A nanobody against the flagellar secretion chaperone FliS

The nanobody covers a surface of FliS, from Bacillaceae, that runs from the N-terminal loop, with its aspartate and phenylalanine, across helices bearing hydrophobic side chains and a row of glutamates, to an asparagine and a glutamine near the far end of the chain.

The target sequence is: MDFLTEEWIYQKNSQQLTALLYEGLMECLEEAIAAMKQKDHWKANKQLQKGNDILRRLGAGLRYDAGIIAHQLDALYNYMAERLIEANMKKDVTVAQEVLQLTTTIATAWNEALQNRALSAQASPKQKAAAYEQFITYGE

The starting nanobody is: EVQLVESGGGLVQTGDSLRLSCAASGSTFNILTMAWFRQAPGKQRELVARVSKYGIILYADFAKVRFTISRDTAKQTVYLQMSSLRPEDTAVYYCAVRQRADIYWGQGTQVTVSS

The two are predicted to dock like this:
């Protein structure tokens, strides 16, 4: 496991656990893409299903009392899940790569917010707003 | 296999800073996570910080204010910048990497913080 014990993970707040879910999603998407390129359809199917399970967990963790951003994130996660189903049905590497890129963008903004660095003068206003709204969506 | 070379430990005084480095070499393809652990005498080894190849960083609570982890993917090197060191930071600091299911450990570098 990623150097983390269940006891350590249990003690982490929801924002840190969300970062781990984004990391797991990026990892399984990369493995699925590699498997599809090698025509290993069984491994690709397993990794894309794992990706959809992660997206479901991300959606289940949203706090809708955080406002409109929680609804927007839920819609985005559902869109990504539908795209992964399409990628799996068609074994379409390009569709999976698009979801990986979108996940990377979200995860980068989240990681910057988690480290309290997203508010630097160098971050764009859109990145600052997204990072802040994502941060409050999962608690604290 | 992956070989880890650590540097930067030593004896310092309370309030000092140190920067630890760990370079990975050998079969470094697909290193997912690089991390720093520490182990004080009589205590369990504990995570200090970790950073994935995707740039996602997690700190232990004791480290998140005073320590900074960073990773240079081109050099396959991980750093730990330690600031405002205290005697309780005295420990052997271990570099670790995860490649697929395998975990590789460095030999450790001693950090001693005197009063």
């Amino acid at each position: 496991m990623d150097f983390l014990t269940e006891e350590w993970i249990y003690q982490k707040n929801s924002q840190q656990l969300t970062a781990l879910l984004y990391e797991g999603l990026m990892e399984c998407l990369e493995e699925a893409i590699a498997a599809m390129k090698q025509k290993d359809h069984w491994k690709a199917n397993k990794q894309l299903q794992k990706g959809n399970d992660i997206l479901r967990r991300l959606g289940a963790g949203l706090r809708y009392d955080a406002g409109i951003i929680a609804h927007q994130l839920d819609a985005l996660y559902n869109y990504m899940a539908e795209r992964l189903i399409e990628a799996n049905m068609k074994k379409d590497v390009t569709v999976a790569q698009e979801v990986l890129q979108l996940t990377t963008t979200i995860a980068t903004a989240w990681n910057e917010a988690l480290q309290n660095r997203a508010l630097s003068a160098q971050a764009s206003p859109k990145q600052k707003a997204a990072a802040y709204e994502q941060f409050i969506t999962y608690g604290e | 296999e992956v070989q880890l070379v650590e540097s930067g430990g030593g004896l310092v005084q309370t309030g000092d800073s140190l920067r630890l480095s760990c370079a990975a070499s050998g079969s470094t393809f697909n290193i997912l996570t690089m991390a720093w652990f520490r182990q004080a005498p009589g205590k369990q080894r504990e995570l200090v910080a970790r950073v994935s190849k995707y740039g996602i960083i997690l700190y232990a609570d004791f480290a998140k204010v005073r320590f900074t982890i960073s990773r240079d993917t081109a050099k396959q090197t991980v750093y730990l910048q330690m600031s405002s060191l205290r005697p309780e930071d005295t420990a052997v600091y271990y570099c670790a990497v995860r490649q697929r299911a395998d975990i590789y450990w460095g030999q450790g570098t001693q950090v001693t913080v005197s009063s």

All structures here, and the effects of all sequence changes, are computed rather than measured. Numbering is sequential along each chain, not by an antibody scheme, and every replacement is in the binder.

Q: How does G55Q/I57L/R98F compare with the starting design?

A: It underperforms by a wide margin in silico. At the start, binder Gly55 and Ile57 in CDR2 make backbone hydrogen bonds to target Asn111, while Arg98 in CDR3 forms a salt bridge with target Asp2 and lies against Phe3. Phenylalanine cannot supply that charge, but the design has no reliable pose, so the cause is uncertain.

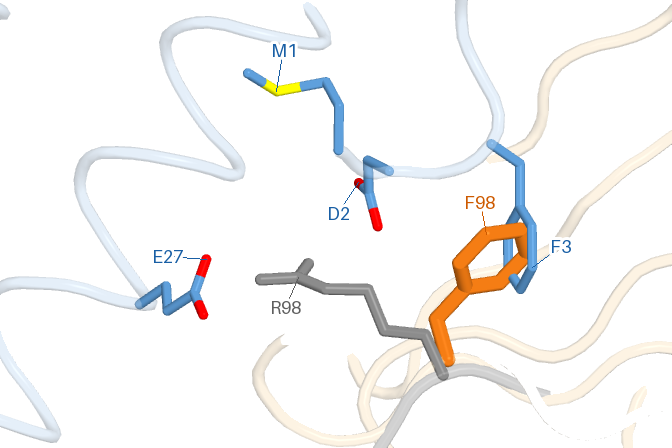
R98F is overlaid on the earlier pose near target Asp2 and Phe3, with the old side chain gray, the new one orange and target residues blue. The close-ups each come from a single predicted structure, whose polar contacts are dashed; the text follows the consensus of the predictions, so the two can differ.

Q: What happens with T33D/A35Y/I57P?

A: The calculation strongly disfavors it and cannot place it confidently. Binder Thr33 and Ala35 in CDR1 both touch target Phe3, and Thr33 hydrogen-bonds to target Asp2. An aspartate might repel Asp2, tyrosine might crowd Phe3, and proline could disturb the backbone bonding at 57.

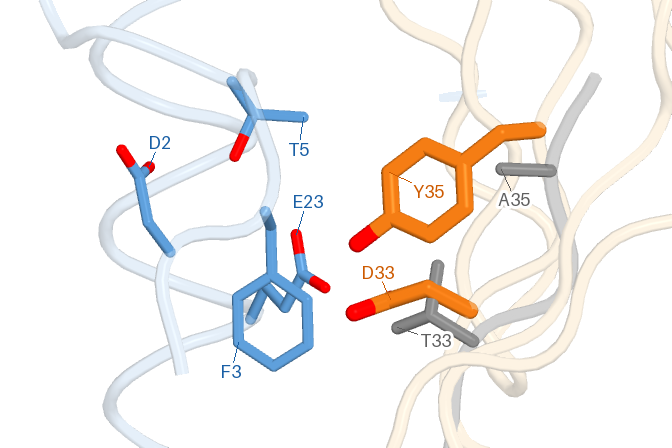
T33D/A35Y is shown with target Asp2, Phe3, Thr5 and Glu23.

Q: And R50K/S52Y?

A: This design greatly underperforms the start in silico. Binder Arg50 and Ser52 converge on target Glu23, through a salt bridge and a hydrogen bond respectively. No dependable pose emerges, but lysine may lack arginine's reach, and tyrosine may be too large for the serine's place.

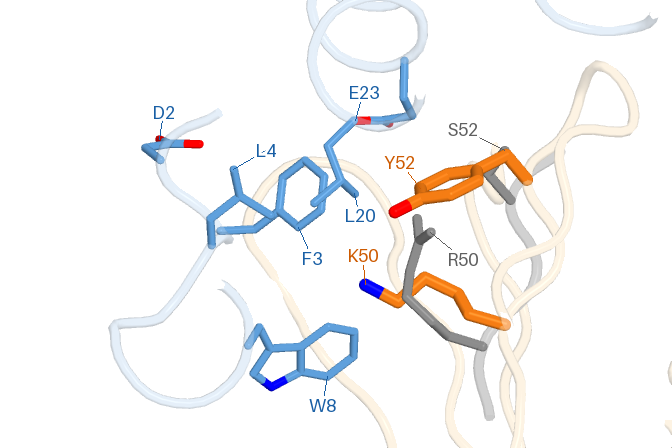
R50K/S52Y appears with target residues including Phe3, Leu20 and Glu23.

Q: How does I57F/L58H fare?

A: It is heavily disfavored, and its placement is unresolved. Binder Ile57 rests against target Gln115, and Leu58 against target Trp8, Gln16 and Leu20. A polar histidine may suit that largely hydrophobic patch poorly, though the phenylalanine could contribute too.

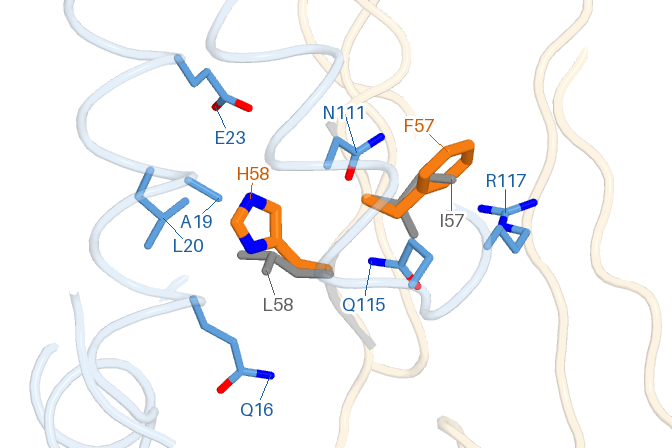
I57F/L58H is overlaid on the earlier pose near target Gln16, Leu20 and Gln115.

Q: What does T33V/I56R do?

A: It underperforms sharply in silico, with no trustworthy pose. Valine removes the hydroxyl of binder Thr33, while arginine puts a long, charged chain where Ile56 fits against target Ala19 and Glu23. Their effects are not separated here.

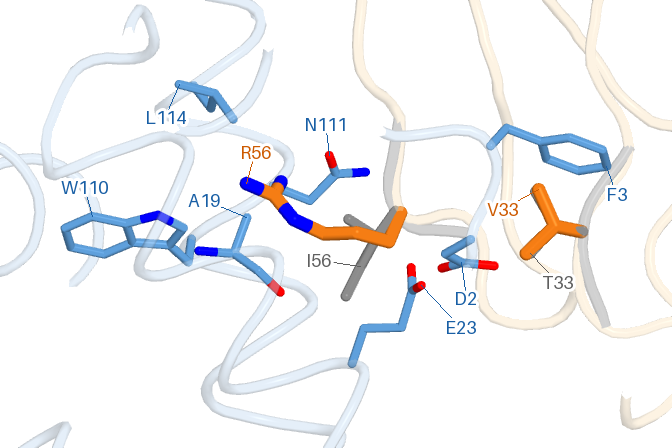
T33V/I56R is overlaid on the earlier pose near target Phe3, Ala19 and Glu23.

Q: What about S52V alone?

A: The calculation disfavors it. Valine has no hydroxyl to hydrogen-bond with target Glu23 as binder Ser52 does. That suggests the bond matters, although the new pose is too uncertain to confirm it.

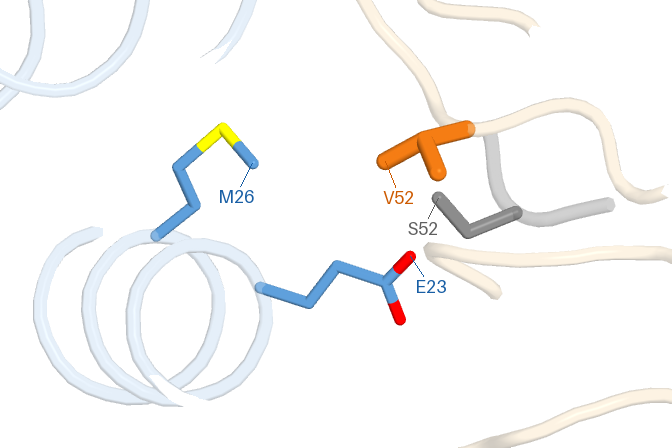
S52V is shown beside target Glu23 and Met26.

Q: How does S52H/I56R turn out?

A: It falls far behind the start in silico and finds no clear pose. Both original residues touch target Glu23. Despite that negative charge, histidine and arginine do not help as a pair, perhaps because space is tight.

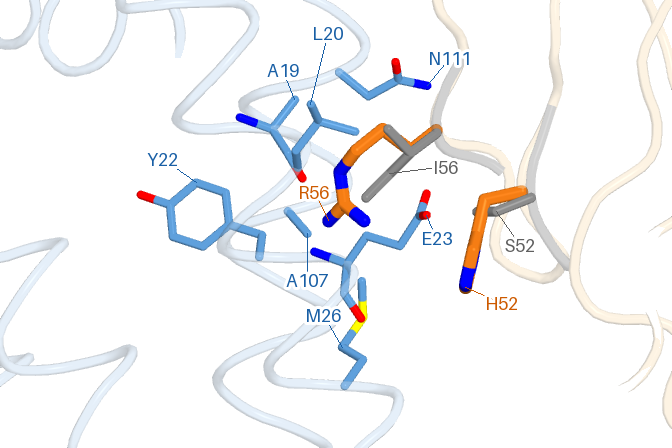
S52H/I56R is overlaid on the earlier pose near target Ala19, Glu23 and Asn111.

Q: What comes of Y54I/L58N/Y59F?

A: It is disfavored, with its position on the target in doubt. Binder Tyr54 lies along target Met26, Glu27 and Glu30 and hydrogen-bonds to Glu30, which an isoleucine side chain cannot do. Asparagine makes position 58 polar. Binder Tyr59 meets target Lys12 through a backbone bond, which phenylalanine could in principle keep.

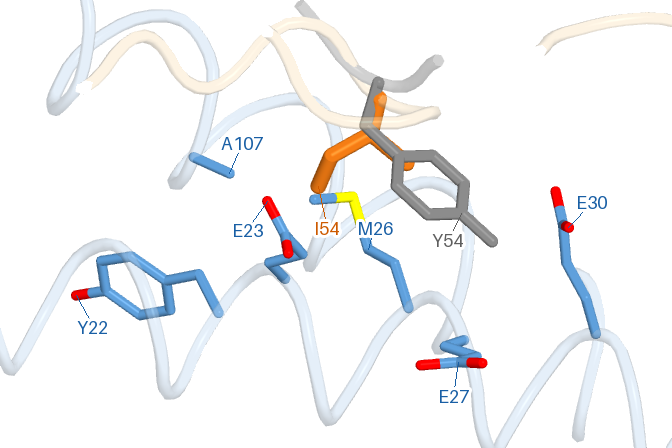
Y54I is overlaid on the earlier pose near target Met26, Glu27 and Glu30.

Q: Where does G55Q/R98G land?

A: It outperforms the start in silico and becomes the running best. Binder Gln55 keeps the backbone bond to target Asn111, whereas Gly98 gives up the salt bridge to target Asp2 and only grazes Phe3. These contacts do not explain the gain, and neither replacement can be credited alone.

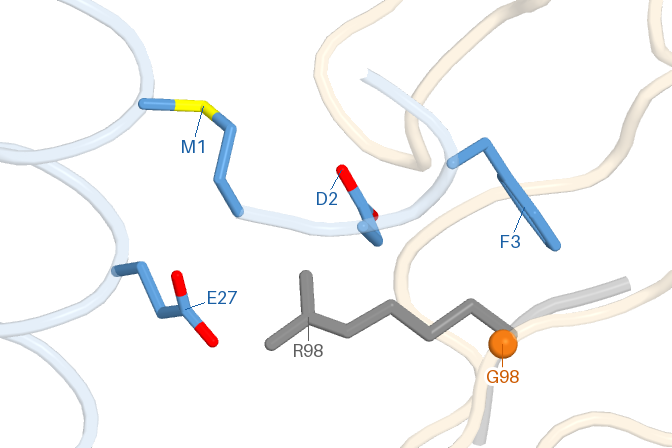
R98G is shown with target Met1, Asp2, Phe3 and Glu27.

Q: What does I56P do to the running best?

A: The result is strongly disfavored and cannot be reliably placed. Binder Ile56 sits against target Ala19, Glu23 and Asn111. Proline may lose that packing or distort the CDR2 backbone.

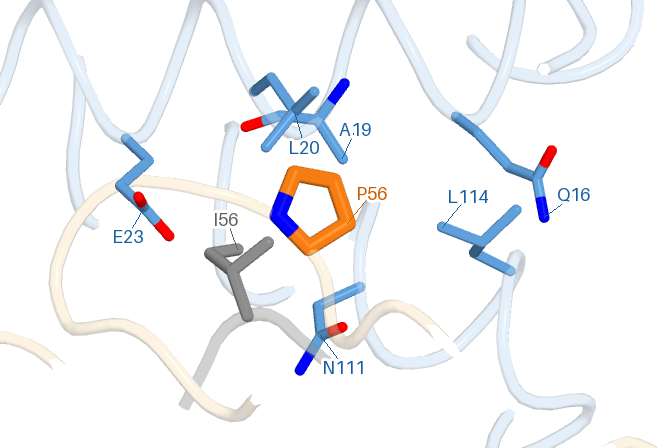
I56P is overlaid on the earlier pose near target Ala19, Glu23 and Asn111.

Q: How about L32N/A101T?

A: It comes out about level and is not kept. Binder Leu32 in CDR1 only brushes target Asp2 and Glu27, while Asn32 hydrogen-bonds to Glu27, without a net benefit here. Position 101 in CDR3 has no steady contact either way.

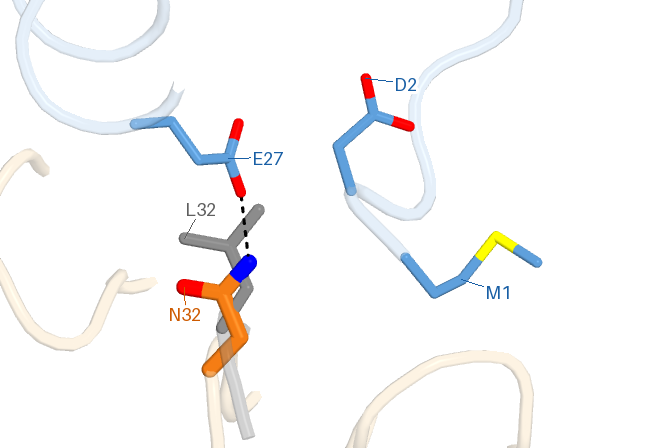
L32N is shown with target Met1, Asp2 and Glu27.

Q: What happens with L32N/T33V/G98R?

A: The calculation favors it, making it the running best, with Gln55 retained. Binder Asn32 again bonds to target Glu27, and Val33 packs against target Phe3 as threonine does. The restored Arg98 also meets Phe3 and forms salt bridges with target Asp2 and Glu27. Better pairing with these acidic residues is a plausible reason, but no single replacement is isolated.

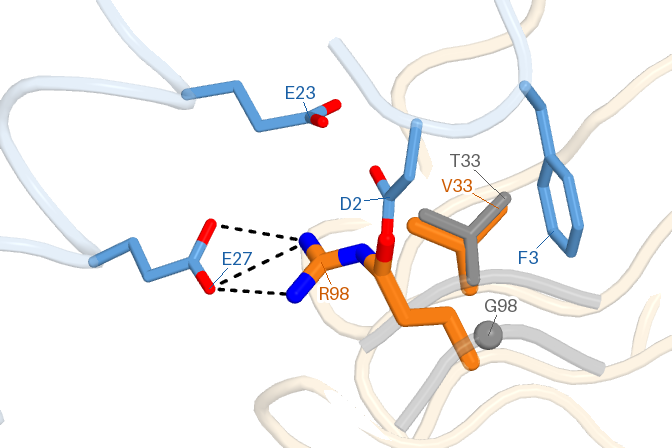
T33V/G98R appears with target Asp2, Phe3, Glu23 and Glu27.

Q: And V97A?

A: The calculation sees little difference, so valine stays. Either residue at this CDR3 position makes only glancing contact with target Phe3.

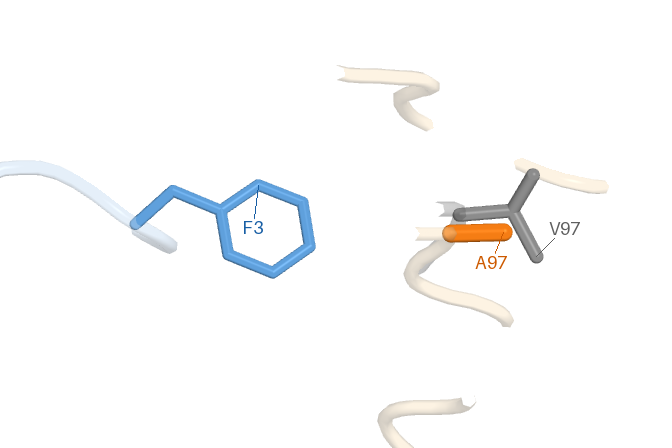
V97A is shown near target Phe3.

Q: How does A35V/I57P/L58S perform?

A: It underperforms severely in silico and has no convincing pose. Valine adds bulk where binder Ala35 meets target Phe3, and serine removes the leucine that covers target Trp8, Gln16 and Leu20. Binder Ile57 now only skims the target, but proline could still strain the backbone.

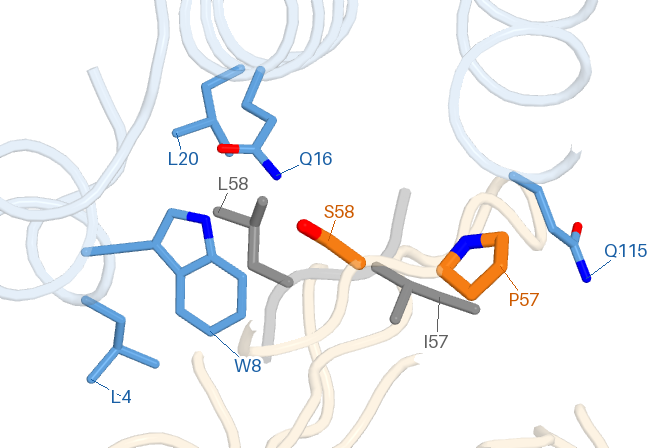
I57P/L58S appears with target residues including Trp8, Leu20 and Gln115.

Q: What is the effect of R100G?

A: It outperforms the running best in silico and is carried forward. Neither arginine nor glycine at this CDR3 position holds a steady contact, and binder Tyr54 loses its packing against target Glu27. The contacts do not account for the gain; altered loop flexibility is one possibility.

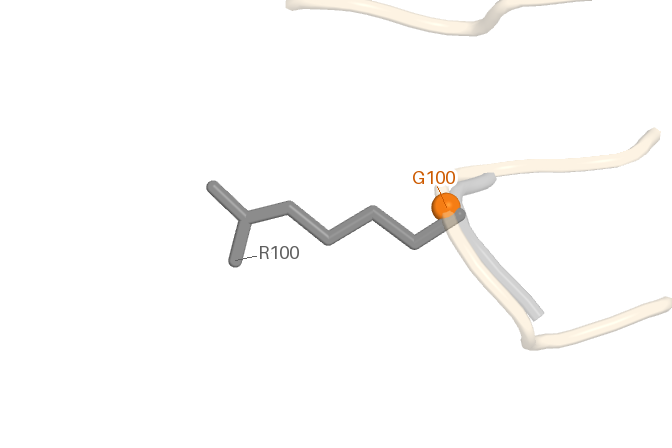
R100G is shown with no target residue close enough to draw.

Q: What follows from L58P?

A: It is disfavored by the calculation. Binder Pro58 still touches target Trp8 but loses Gln16 and Leu20, although binder Tyr54 regains target Glu27. Leucine's longer side chain probably spans this patch better.

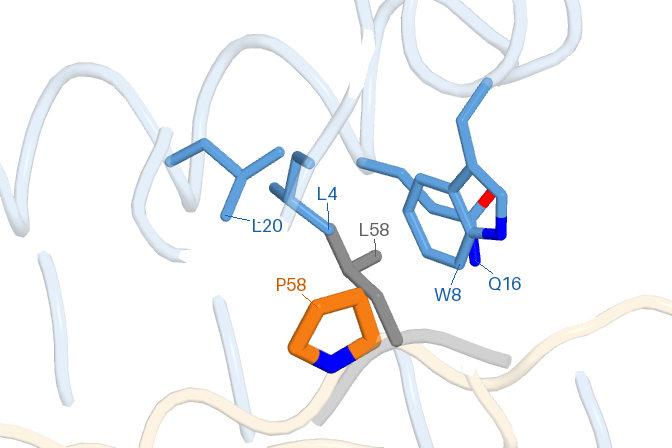
L58P is shown with target Leu4, Trp8, Gln16 and Leu20.

Q: How does A35Y/Y54I/I57R compare?

A: It underperforms by a large margin in silico. Binder Tyr35 adds a hydrogen bond to target Asp2, but Ile54 keeps only target Met26, losing Glu23 and Glu30, and Arg57 hardly reaches the target. Elsewhere, binder Asn32, Val33 and Ile56 lose target Glu27, Phe3 and Glu23 respectively. New packing by binder Ile56 on target Asn111 and binder Trp105 on target Phe3 apparently does not compensate.

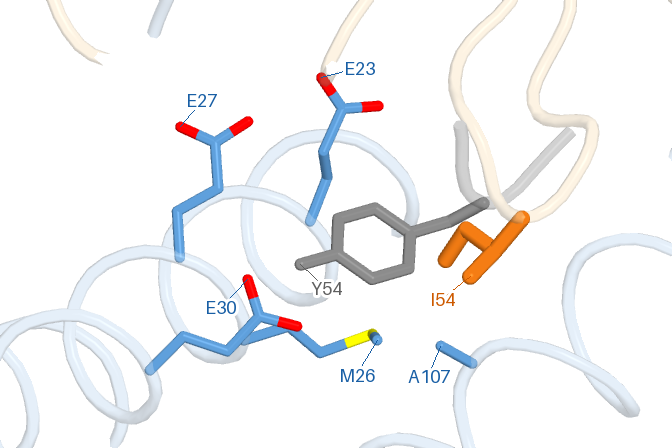
Y54I appears with target residues including Glu23, Met26 and Glu30.

The best design overall carries L32N/T33V/G55Q/R100G. It far outperforms the start in silico, and its interface is predicted with moderate confidence.

Its sequence is: EVQLVESGGGLVQTGDSLRLSCAASGSTFNINVMAWFRQAPGKQRELVARVSKYQIILYADFAKVRFTISRDTAKQTVYLQMSSLRPEDTAVYYCAVRQGADIYWGQGTQVTVSS

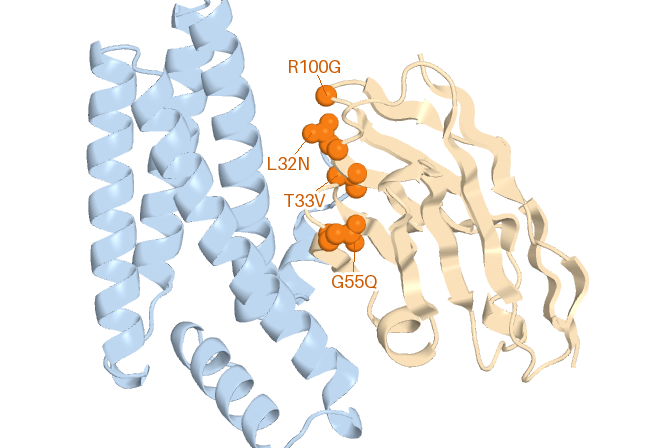
The final complex shows the target in pale blue and the binder in pale orange, with side chains that differ from the start as orange spheres.

Against this target, the predictions favor a mostly hydrophobic cradle for target Phe3, built from binder Val33, Ala35, Phe37, Ala96, Arg98 and Ile103, with leucines at 47 and 58 against target Trp8. They also favor positive charges and hydrogen-bond donors facing the target's glutamates: Arg50 and a small Ser52 for Glu23, Asn32 and Arg98 for Glu27, and Lys53 and Tyr54 for Glu30. Binder Ile56 supplies nonpolar packing, Asp61 pairs with target Lys12, and Gln55 and Tyr59 add backbone bonds. Away from the contacts, glycine is preferred to arginine at 100.

The predictions argue against proline at 56 or 58 and valine at 52. Larger residues at 35 or 52, arginine at 56, polar residues at 58 and isoleucine at 54 also look unfavorable, though that evidence comes only from combined replacements.